# Tuning a nanobody against a Microvirga DUF6894 protein

The surface covered by this nanobody was mostly one helix of its target, a DUF6894 family protein from Microvirga, plus a neighbouring strand and loop. The helix offered hydrophobic side chains alongside exposed glutamates. The starting binder met it with CDR2, CDR3 and a little framework, while CDR3 also reached the strand.

Target sequence: MRYYFNLTNGEVAIRDEEGVDVSDIQMAMIYALEVVEELRAEDSTNSELWRGWRLEIVDAAGRMVQSIPLEAPSVQ

Starting binder: QVQLQESGGGLVQAGGSLTLSCAVSGLNDSFGALGWFRQAPGKEREFVAAITLRGDYTYYTDSVKGRFTISRDNAKNTVFLQMNSLKPEDTAVYYCAAFERRGASDRNSYDYKLYWGQGTQVTVSS

Predicted starting complex, target first:
């Protein structure tokens, strides 16, 4: 199935125009979590870069099926 | 080559708690996450929870949110599932799983190959 992985802060959107073929929504969710993990690793020295942003998983019908904040839970 | 060994299953009364453990060996940089699935008699195996290996990001199926917690011990390559407020509907064989990346971004496709443990039985009585 094809899913689209869009970044947004509610005002600005960076849209995934090609999408990614993934077996099902659970695999799409795991993929999305890894994308968020990678984006945050690049921002390790600037923790405010992604404030208010989230990764939205959108199906081929244009429905948002999940939203993942780029702000990680506090992990001490 | 990756090996997963579950433990901690058993019989518990409704409302009770149980902690499952999964000892994992043979991981390499191609693995992105670990998780738990379950299979009740006569039903398909269903996703329960996952945790990513680099950032410990977690994801839960709706029916267990707020009751189950996935975590891991990085030093021992062990993943845990803390199960609280157990219901008879949680009765199943629970499987530890590892997610190996199999897709390539240059092909606009992405997937995971799943590796399974042998399972551990959880039975919740009323």
């Amino acid at each position: 199935m094809r899913y689209y992985f869009n970044l947004t802060n509610g005002e600005v959107a960076i849209r995934d125009e090609e999408g990614v073929d993934v077996s099902d929504i659970q695999m799409a969710m795991i993929y999305a979590l890894e994308v968020v993990e990678e984006l945050r690793a690049e921002d390790s020295t600037n923790s405010e870069l992604w404030r208010g942003w989230r990764l939205e998983i959108v199906d081929a019908a244009g429905r948002m099926v999940q939203s993942i904040p780029l702000e990680a839970p506090s992990v001490q | 080559q990756v090996q997963l060994q579950e433990s901690g299953g058993g019989l518990v009364q409704a409302g009770g708690s149980l902690t499952l453990s999964c000892a994992v060996s043979g991981l390499n940089d191609s693995f992105g996450a670990l998780g738990w699935f379950r299979q009740a008699p006569g039903k398909e195996r269903e996703f329960v929870a996952a945790i990513t290996l680099r950032g410990d990001y977690t994801y839960y199926t709706d029916s267990v949110k707020g009751r189950f917690t996935i975590s891991r011990d990085n030093a021992k390559n062990t993943v845990f599932l803390q199960m609280n407020s157990l219901k008879p509907e949680d009765t199943a064989v629970y499987y530890c799983a590892a997610f190996e990346r199999r897709g390539a971004s240059d092909r606009n496709s992405y997937d995971y190959k799943l590796y399974w443990g042998q399972g551990t039985q959880v039975t919740v009585s009323s």

Every structure and binding outcome here was computed rather than measured. Numbering runs sequentially along each chain, without an antibody scheme. Each trial made substitutions in the best binder so far, called the baseline.

## Trial 1

The substitutions were D to L at position 56, Y to V at 57 and S to V at 109. Binder Y57 lay against target L33, V36, E37 and R40, hydrogen-bonding to R40, while the other two only grazed the target.

With these present, the predicted hold tightened, and this became the baseline. V57 kept the packing without the hydrogen bond. L56 rested on target E37 and A41 and made backbone hydrogen bonds with E37 and R40. Better seating of CDR2 probably helped, though no substitution was tested alone.

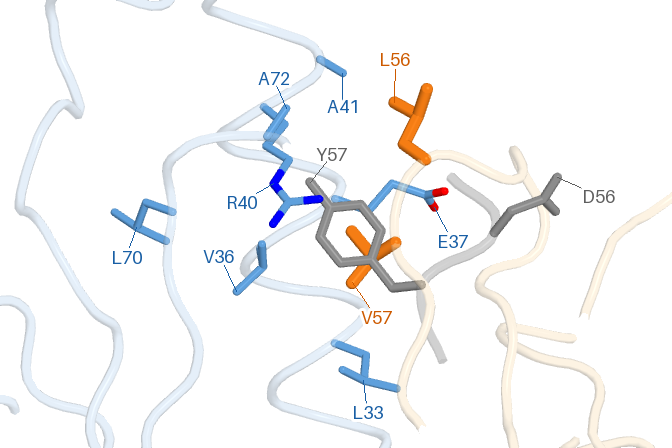
Y to V at position 57 and D to L at 56 near target E37, R40 and A41, with old side chains gray, new ones orange and target residues blue. The close-ups each come from a single predicted structure, whose polar contacts are dashed; some don't hold up in repeat predictions, and the text doesn't count them.

## Trial 2

Next came R to S at position 54 and Y to R at 110. R54 formed salt bridges with target E37 and E38. Y110 touched target V20 and Y31 and paired backbones with D21.

The variant was predicted to bind about as strongly as the baseline, which stayed. S54 hydrogen-bonded to target E37, although its neighbours lost contacts there, and R110 preserved the tyrosine's contacts. The salt bridges therefore looked dispensable.

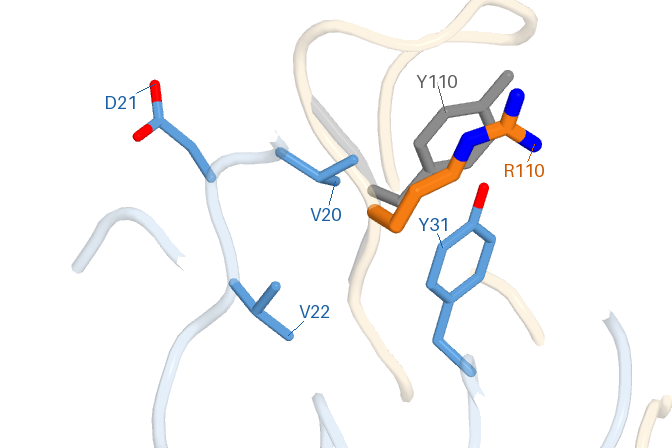
Y to R at position 110, beside target V20, D21 and Y31.

## Trial 3

This trial paired T to A at position 52 with D to W at 111. T52 touched target L33 and hydrogen-bonded to E37, while D111 hydrogen-bonded to target S23.

The computed call was binding sharply down, and both were dropped. No reliable complex emerged. Alanine lacks threonine's hydroxyl and tryptophan is far bulkier than aspartate, so either could have disrupted a polar contact.

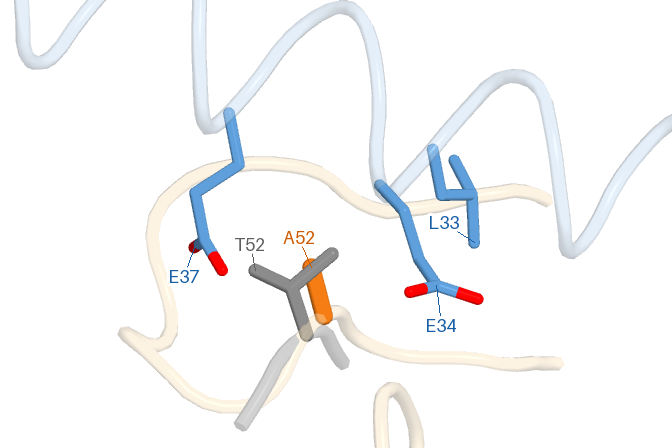
T to A at position 52, near target L33, E34 and E37.

## Trial 4

F to Y at position 99 came with R to L at 102. F99 sat on target M27 and I30, and R102 had no stable partner.

The modelled grip strengthened, and both were carried forward. Y99 kept the ring packing and added a hydrogen bond to target Q26, while L102 stayed out of contact. The new hydroxyl seemed the likelier contributor, though an indirect effect of L102 remained possible.

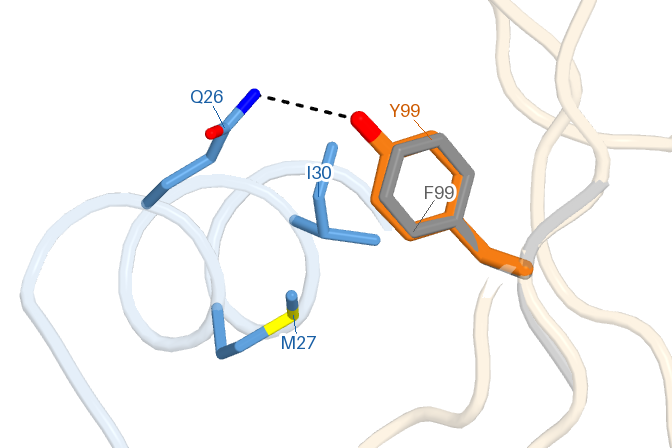
F to Y at position 99, with target Q26, M27 and I30.

## Trial 5

Here the substitutions were V to K at position 57 and Y to M at 112. V57 covered target L33, V36, E37 and R40. Y112 nestled among target M27, I30, Y31 and E34, hydrogen-bonding to E34 and the Y31 backbone.

This binder was predicted to bind far more weakly than the baseline and was discarded. It could not be placed confidently. Losing the tyrosine's contacts or putting charge on a partly hydrophobic patch could explain that.

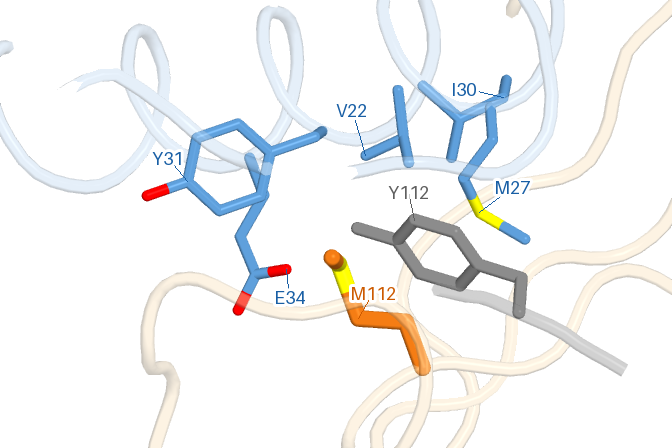
Y to M at position 112, among target M27, I30, Y31 and E34.

## Trial 6

This trial combined N to T at position 28, Y to R at 110 and L to V at 114. N28 made no lasting contact, Y110 engaged target D21 and Y31, and L114 touched target M27.

Predicted binding came out flat, so the baseline stood. R110 again kept the backbone pairing, which needs no particular side chain. The shorter V114 scarcely reached target M27, suggesting that this contact mattered little.

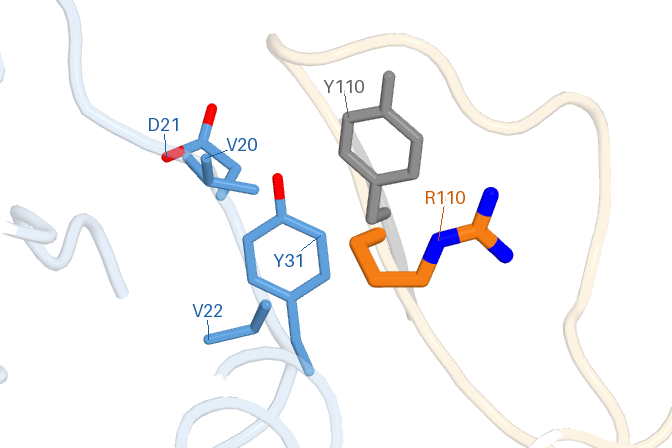
Y to R at position 110, near target D21 and Y31.

## Trial 7

The substitutions were L to Y at position 56, Y to K at 99 and D to W at 111. L56 engaged target E37, R40 and A41, Y99 met target Q26, M27 and I30, and D111 bonded to target S23.

With these in place, the expected hold loosened greatly, and none was kept. No dependable pose was found. Lysine seemed a poor match for the hydrophobic patch, and W111 had also featured in trial 3's loss.

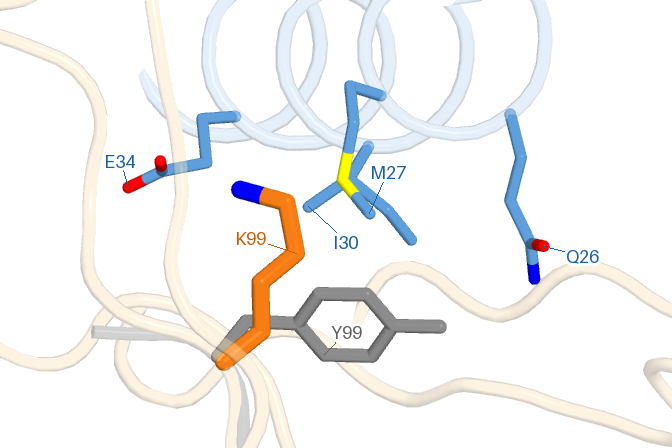
Y to K at position 99, overlaid on the baseline pose near target Q26, M27 and I30.

## Trial 8

R to N at position 54 joined Y to Q at 99 and Y to K at 112. R54 paired with target E37 and E38, and both tyrosines lay over target M27 and I30.

The variant was modelled as binding much more weakly than the baseline and was set aside. Its placement was uncertain, plausibly because the hydrophobic patch had lost both aromatic partners.

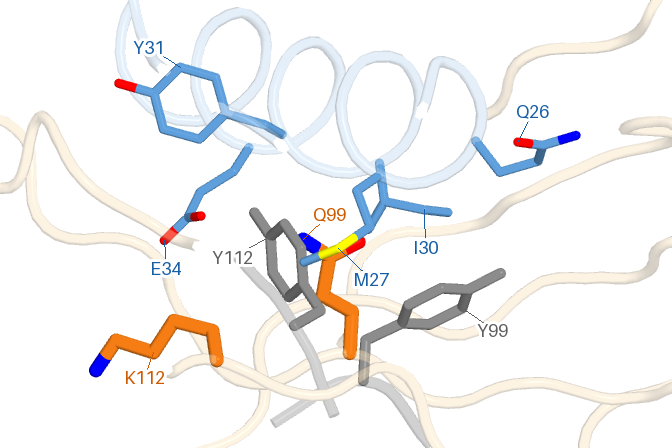
Y to K at position 112 and Y to Q at 99, around target M27 and I30.

## Trial 9

This trial made T to V at position 52, Y to L at 59 and R to E at 107. T52 hydrogen-bonded to target E37, Y59 touched target M29 and L33 and bonded to Q66, and R107 brushed target R2.

The prediction was binding down, leaving the baseline unchanged. V52 and L59 still packed but lost their hydrogen bonds, and binder residues 54 to 56 shed contacts with target E37. Valine resembles threonine in shape, so the missing hydroxyl may have unsettled the loop.

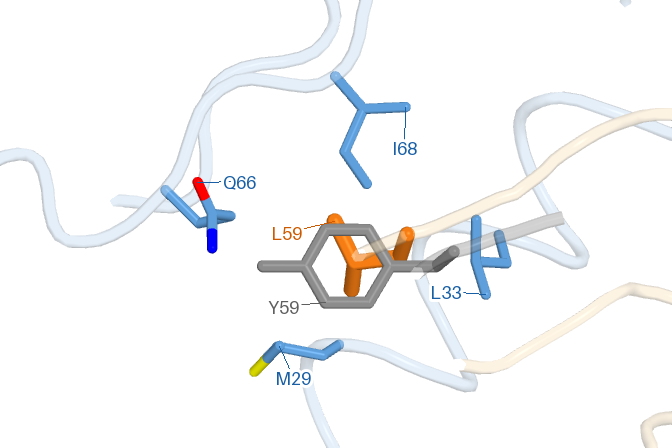
Y to L at position 59, beside target M29, L33 and Q66.

## Trial 10

Next were A to R at position 33, Y to F at 99 and R to K at 107. Binder A33 and R107 grazed target I30 and R2 respectively, while Y99 engaged target Q26, M27 and I30.

The predicted hold slackened severely, and the set was dropped. No trustworthy pose remained. Since F99 had been tolerated earlier and K107 was conservative, crowding by the binder's new R33 was the main suspect.

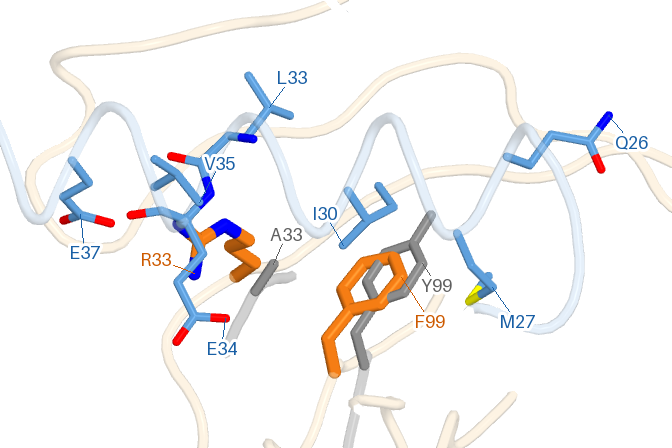
A to R at position 33 and Y to F at 99, near target Q26, I30 and E34.

## Trial 11

L to M at position 34 accompanied G to P at 103. Neither binder residue consistently touched the target.

Computed binding roughly matched the baseline, which was retained. The replacements also stayed clear of the target, which probably explained the tolerance.

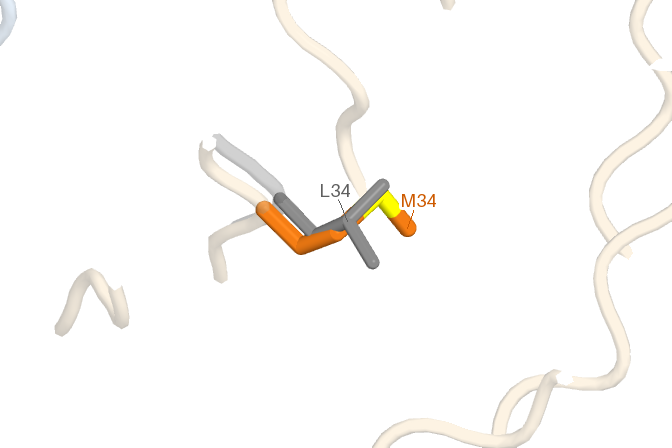
L to M at position 34, with no target residue close enough to draw.

## Trial 12

The substitutions were L to A at position 53, L to F at 56 and R to F at 101. L53 skimmed target E37, L56 engaged target E37, R40 and A41, and R101 formed a salt bridge with target E34.

The call was a steep fall in predicted binding, so none survived. A53 gained a backbone hydrogen bond with target E34, but F101 disengaged, F56 retained only target E37, and binder Y112 lost its hydrogen bonds. Disrupting the network around target E34 was a likely cause.

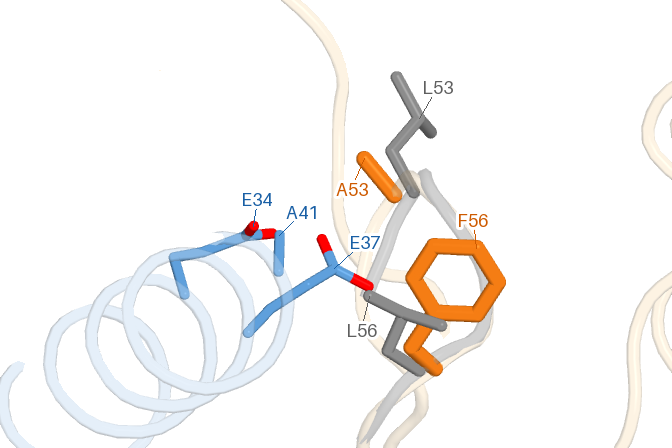
L to F at position 56 and L to A at 53, with target E34, E37 and A41.

## Trial 13

This trial made T to K at position 52, L to N at 53 and D to H at 111. T52 bonded to target E37, L53 lightly touched it, and D111 bonded to target S23.

Together they left the modelled hold far looser and were rejected. No convincing complex formed. Despite the nearby glutamates, lysine may have been too long for threonine's site, though losing D111 could also have mattered.

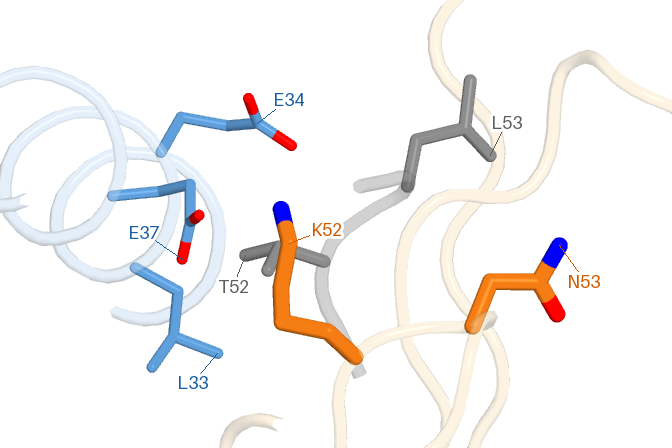
T to K at position 52 and L to N at 53, near target L33, E34 and E37.

## Trial 14

G to Y at position 55 came with Y to L at 112. G55 made a backbone hydrogen bond with target E37, and Y112 spanned target M27, I30, Y31 and E34.

This binder was predicted to be far weaker than the baseline and was not kept. L112 reached only target M27 and I30. Binder Y55 and Y110 gained contacts, while L56 lost its backbone bonds. Hydrophobicity alone seemed insufficient at 112, although disturbing CDR2 may have contributed.

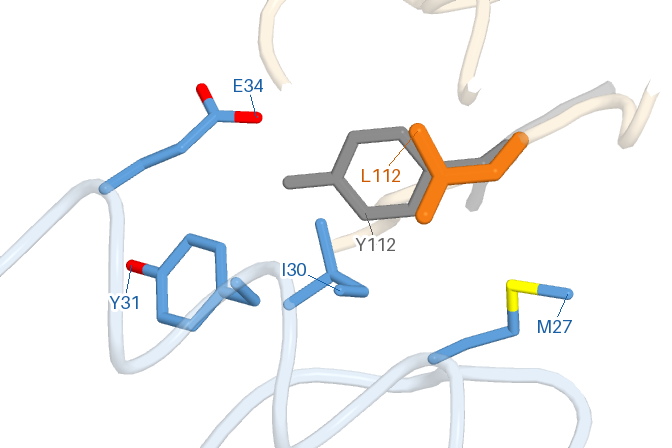
Y to L at position 112, facing target M27, I30, Y31 and E34.

## Trial 15

The substitutions were V to A at position 57, Y to F at 59 and Y to R at 110. V57 touched target L33, V36, E37 and R40, Y59 met target M29, L33 and Q66, and Y110 engaged target D21 and Y31.

Predicted binding went up, and all three entered the baseline. A57 gave up target R40, F59 kept its packing without the Q66 hydrogen bond, and R110 added a salt bridge to target E34. That bridge plausibly helped, but R110 had brought neither bridge nor gain in trials 2 and 6, so context apparently mattered.

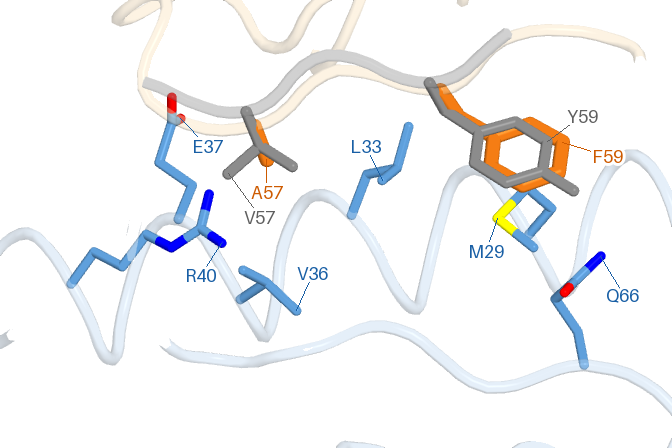
V to A at position 57 and Y to F at 59, along target M29, L33, V36 and Q66.

## Trial 16

Next came T to V at position 52, R to Q at 107 and R to L at 110. T52 bonded to target E37, R107 lacked a steady partner, and R110 bridged to target E34.

With these present, the computed hold weakened greatly, so the baseline stayed. L110 kept the backbone pairing but lost the salt bridge. As in trial 9, V52 lacked the bond to target E37 and neighbouring loop contacts disappeared. Weaker engagement of both glutamates was the likely cost.

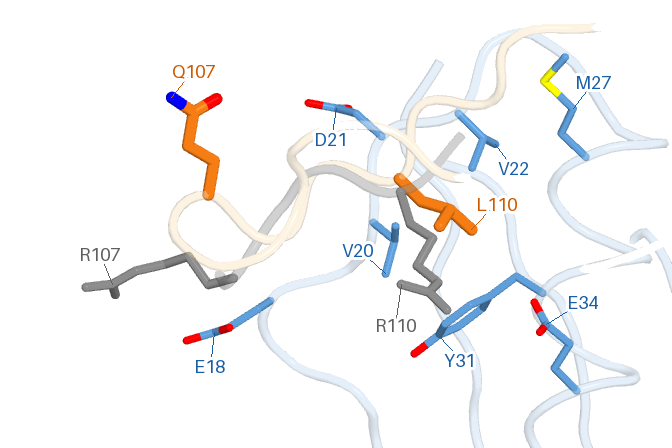
R to L at position 110 and R to Q at 107, near target D21, Y31 and E34.

## Trial 17

This trial combined L to H at position 56, D to N at 111 and Y to F at 112. L56 rested on target E37 and A41, D111 bonded to target S23, and Y112 bonded to target Y31 and E34.

The variant was expected to bind far more weakly than the baseline and was discarded. Its pose was unresolved. Phenylalanine lacks the hydrogen-bonding hydroxyl, but that loss could not be separated from the other substitutions.

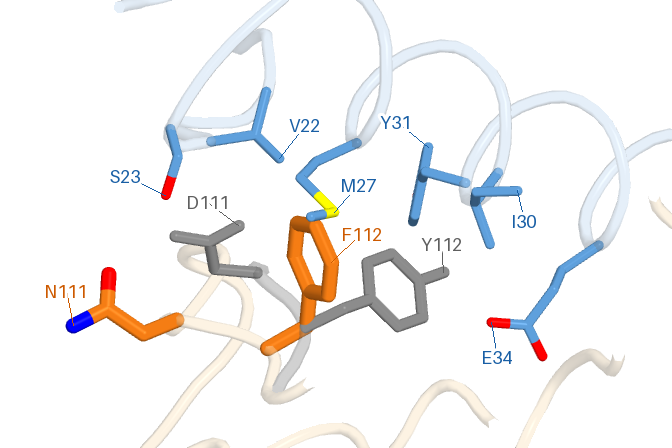
Y to F at position 112 and D to N at 111, overlaid on the baseline pose near target S23, Y31 and E34.

## Trial 18

L to I at position 56 joined F to L at 59 and Y to Q at 99. L56 lay on target E37 and A41, F59 on target M29, L33 and Q66, and Y99 on target M27 and I30.

Modelled binding was heavily down, and nothing was retained. There was no reliable structure to inspect, but removing two rings probably cost packing along the helix.

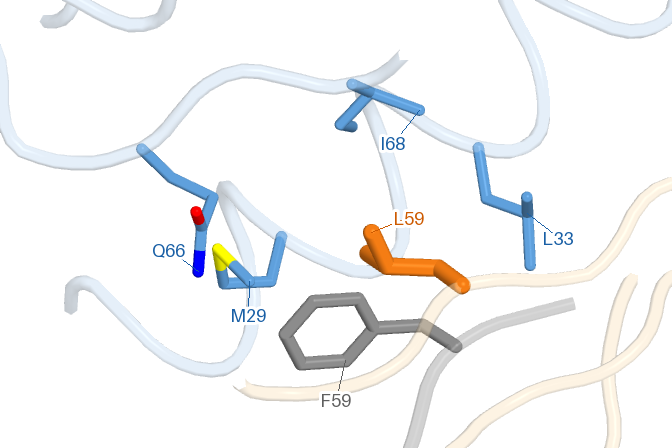
F to L at position 59, beside target M29, L33 and Q66.

## Trial 19

The substitutions were Y to H at position 99, R to K at 107 and Y to R at 112. Both tyrosines covered target M27 and I30, while R107 had no consistent contact.

The predicted grip became far looser, and the baseline stood. H99 touched only target I30, and R112 bridged to target E34 as binder R101 lost that pairing. K107 took over backbone bonding to target D21 from binder N108 and R110. CDR3 seemed to have rearranged without its tyrosines.

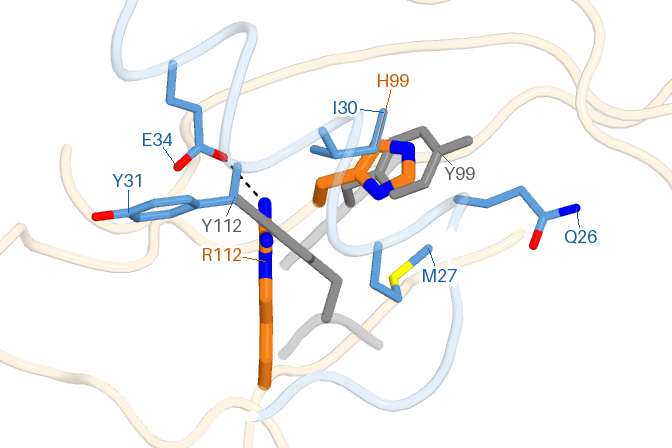
Y to R at position 112 and Y to H at 99, near target M27, I30 and E34.

## What this target wants from a binder

The best design came from trial 15 and carried L56, A57, F59, Y99, L102, V109 and R110. Its predicted binding was far better than the start's, with moderate confidence in the interface.

Final binder: QVQLQESGGGLVQAGGSLTLSCAVSGLNDSFGALGWFRQAPGKEREFVAAITLRGLATFYTDSVKGRFTISRDNAKNTVFLQMNSLKPEDTAVYYCAAYERLGASDRNVRDYKLYWGQGTQVTVSS

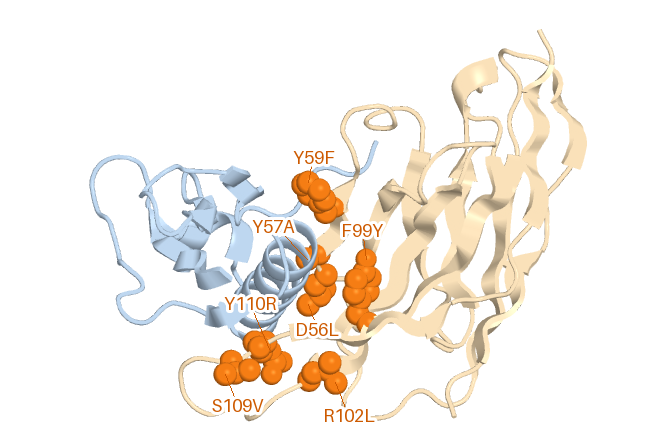
The whole final complex, with the target pale blue, the binder pale orange and side chains that differ from the start as orange spheres.

The predictions favored tyrosines at binder positions 99 and 112, covering target M27 and I30 while hydrogen-bonding nearby. They also favored an aromatic ring at 59 over target M29 and L33, with leucine at 56 and a small hydrophobic residue at 57.

For polar contacts, the preferred designs used T52 and the CDR2 backbone against target E37, arginines at 101 and 110 against target E34, D111 against target S23, and CDR3 backbone pairing with target D21.

The predictions argued against replacing Y112, removing the hydroxyl at 52, putting a non-aromatic residue at 99, or adding bulk at binder positions 33 and 111. Because every trial bundled substitutions, these single-position preferences remain inferences.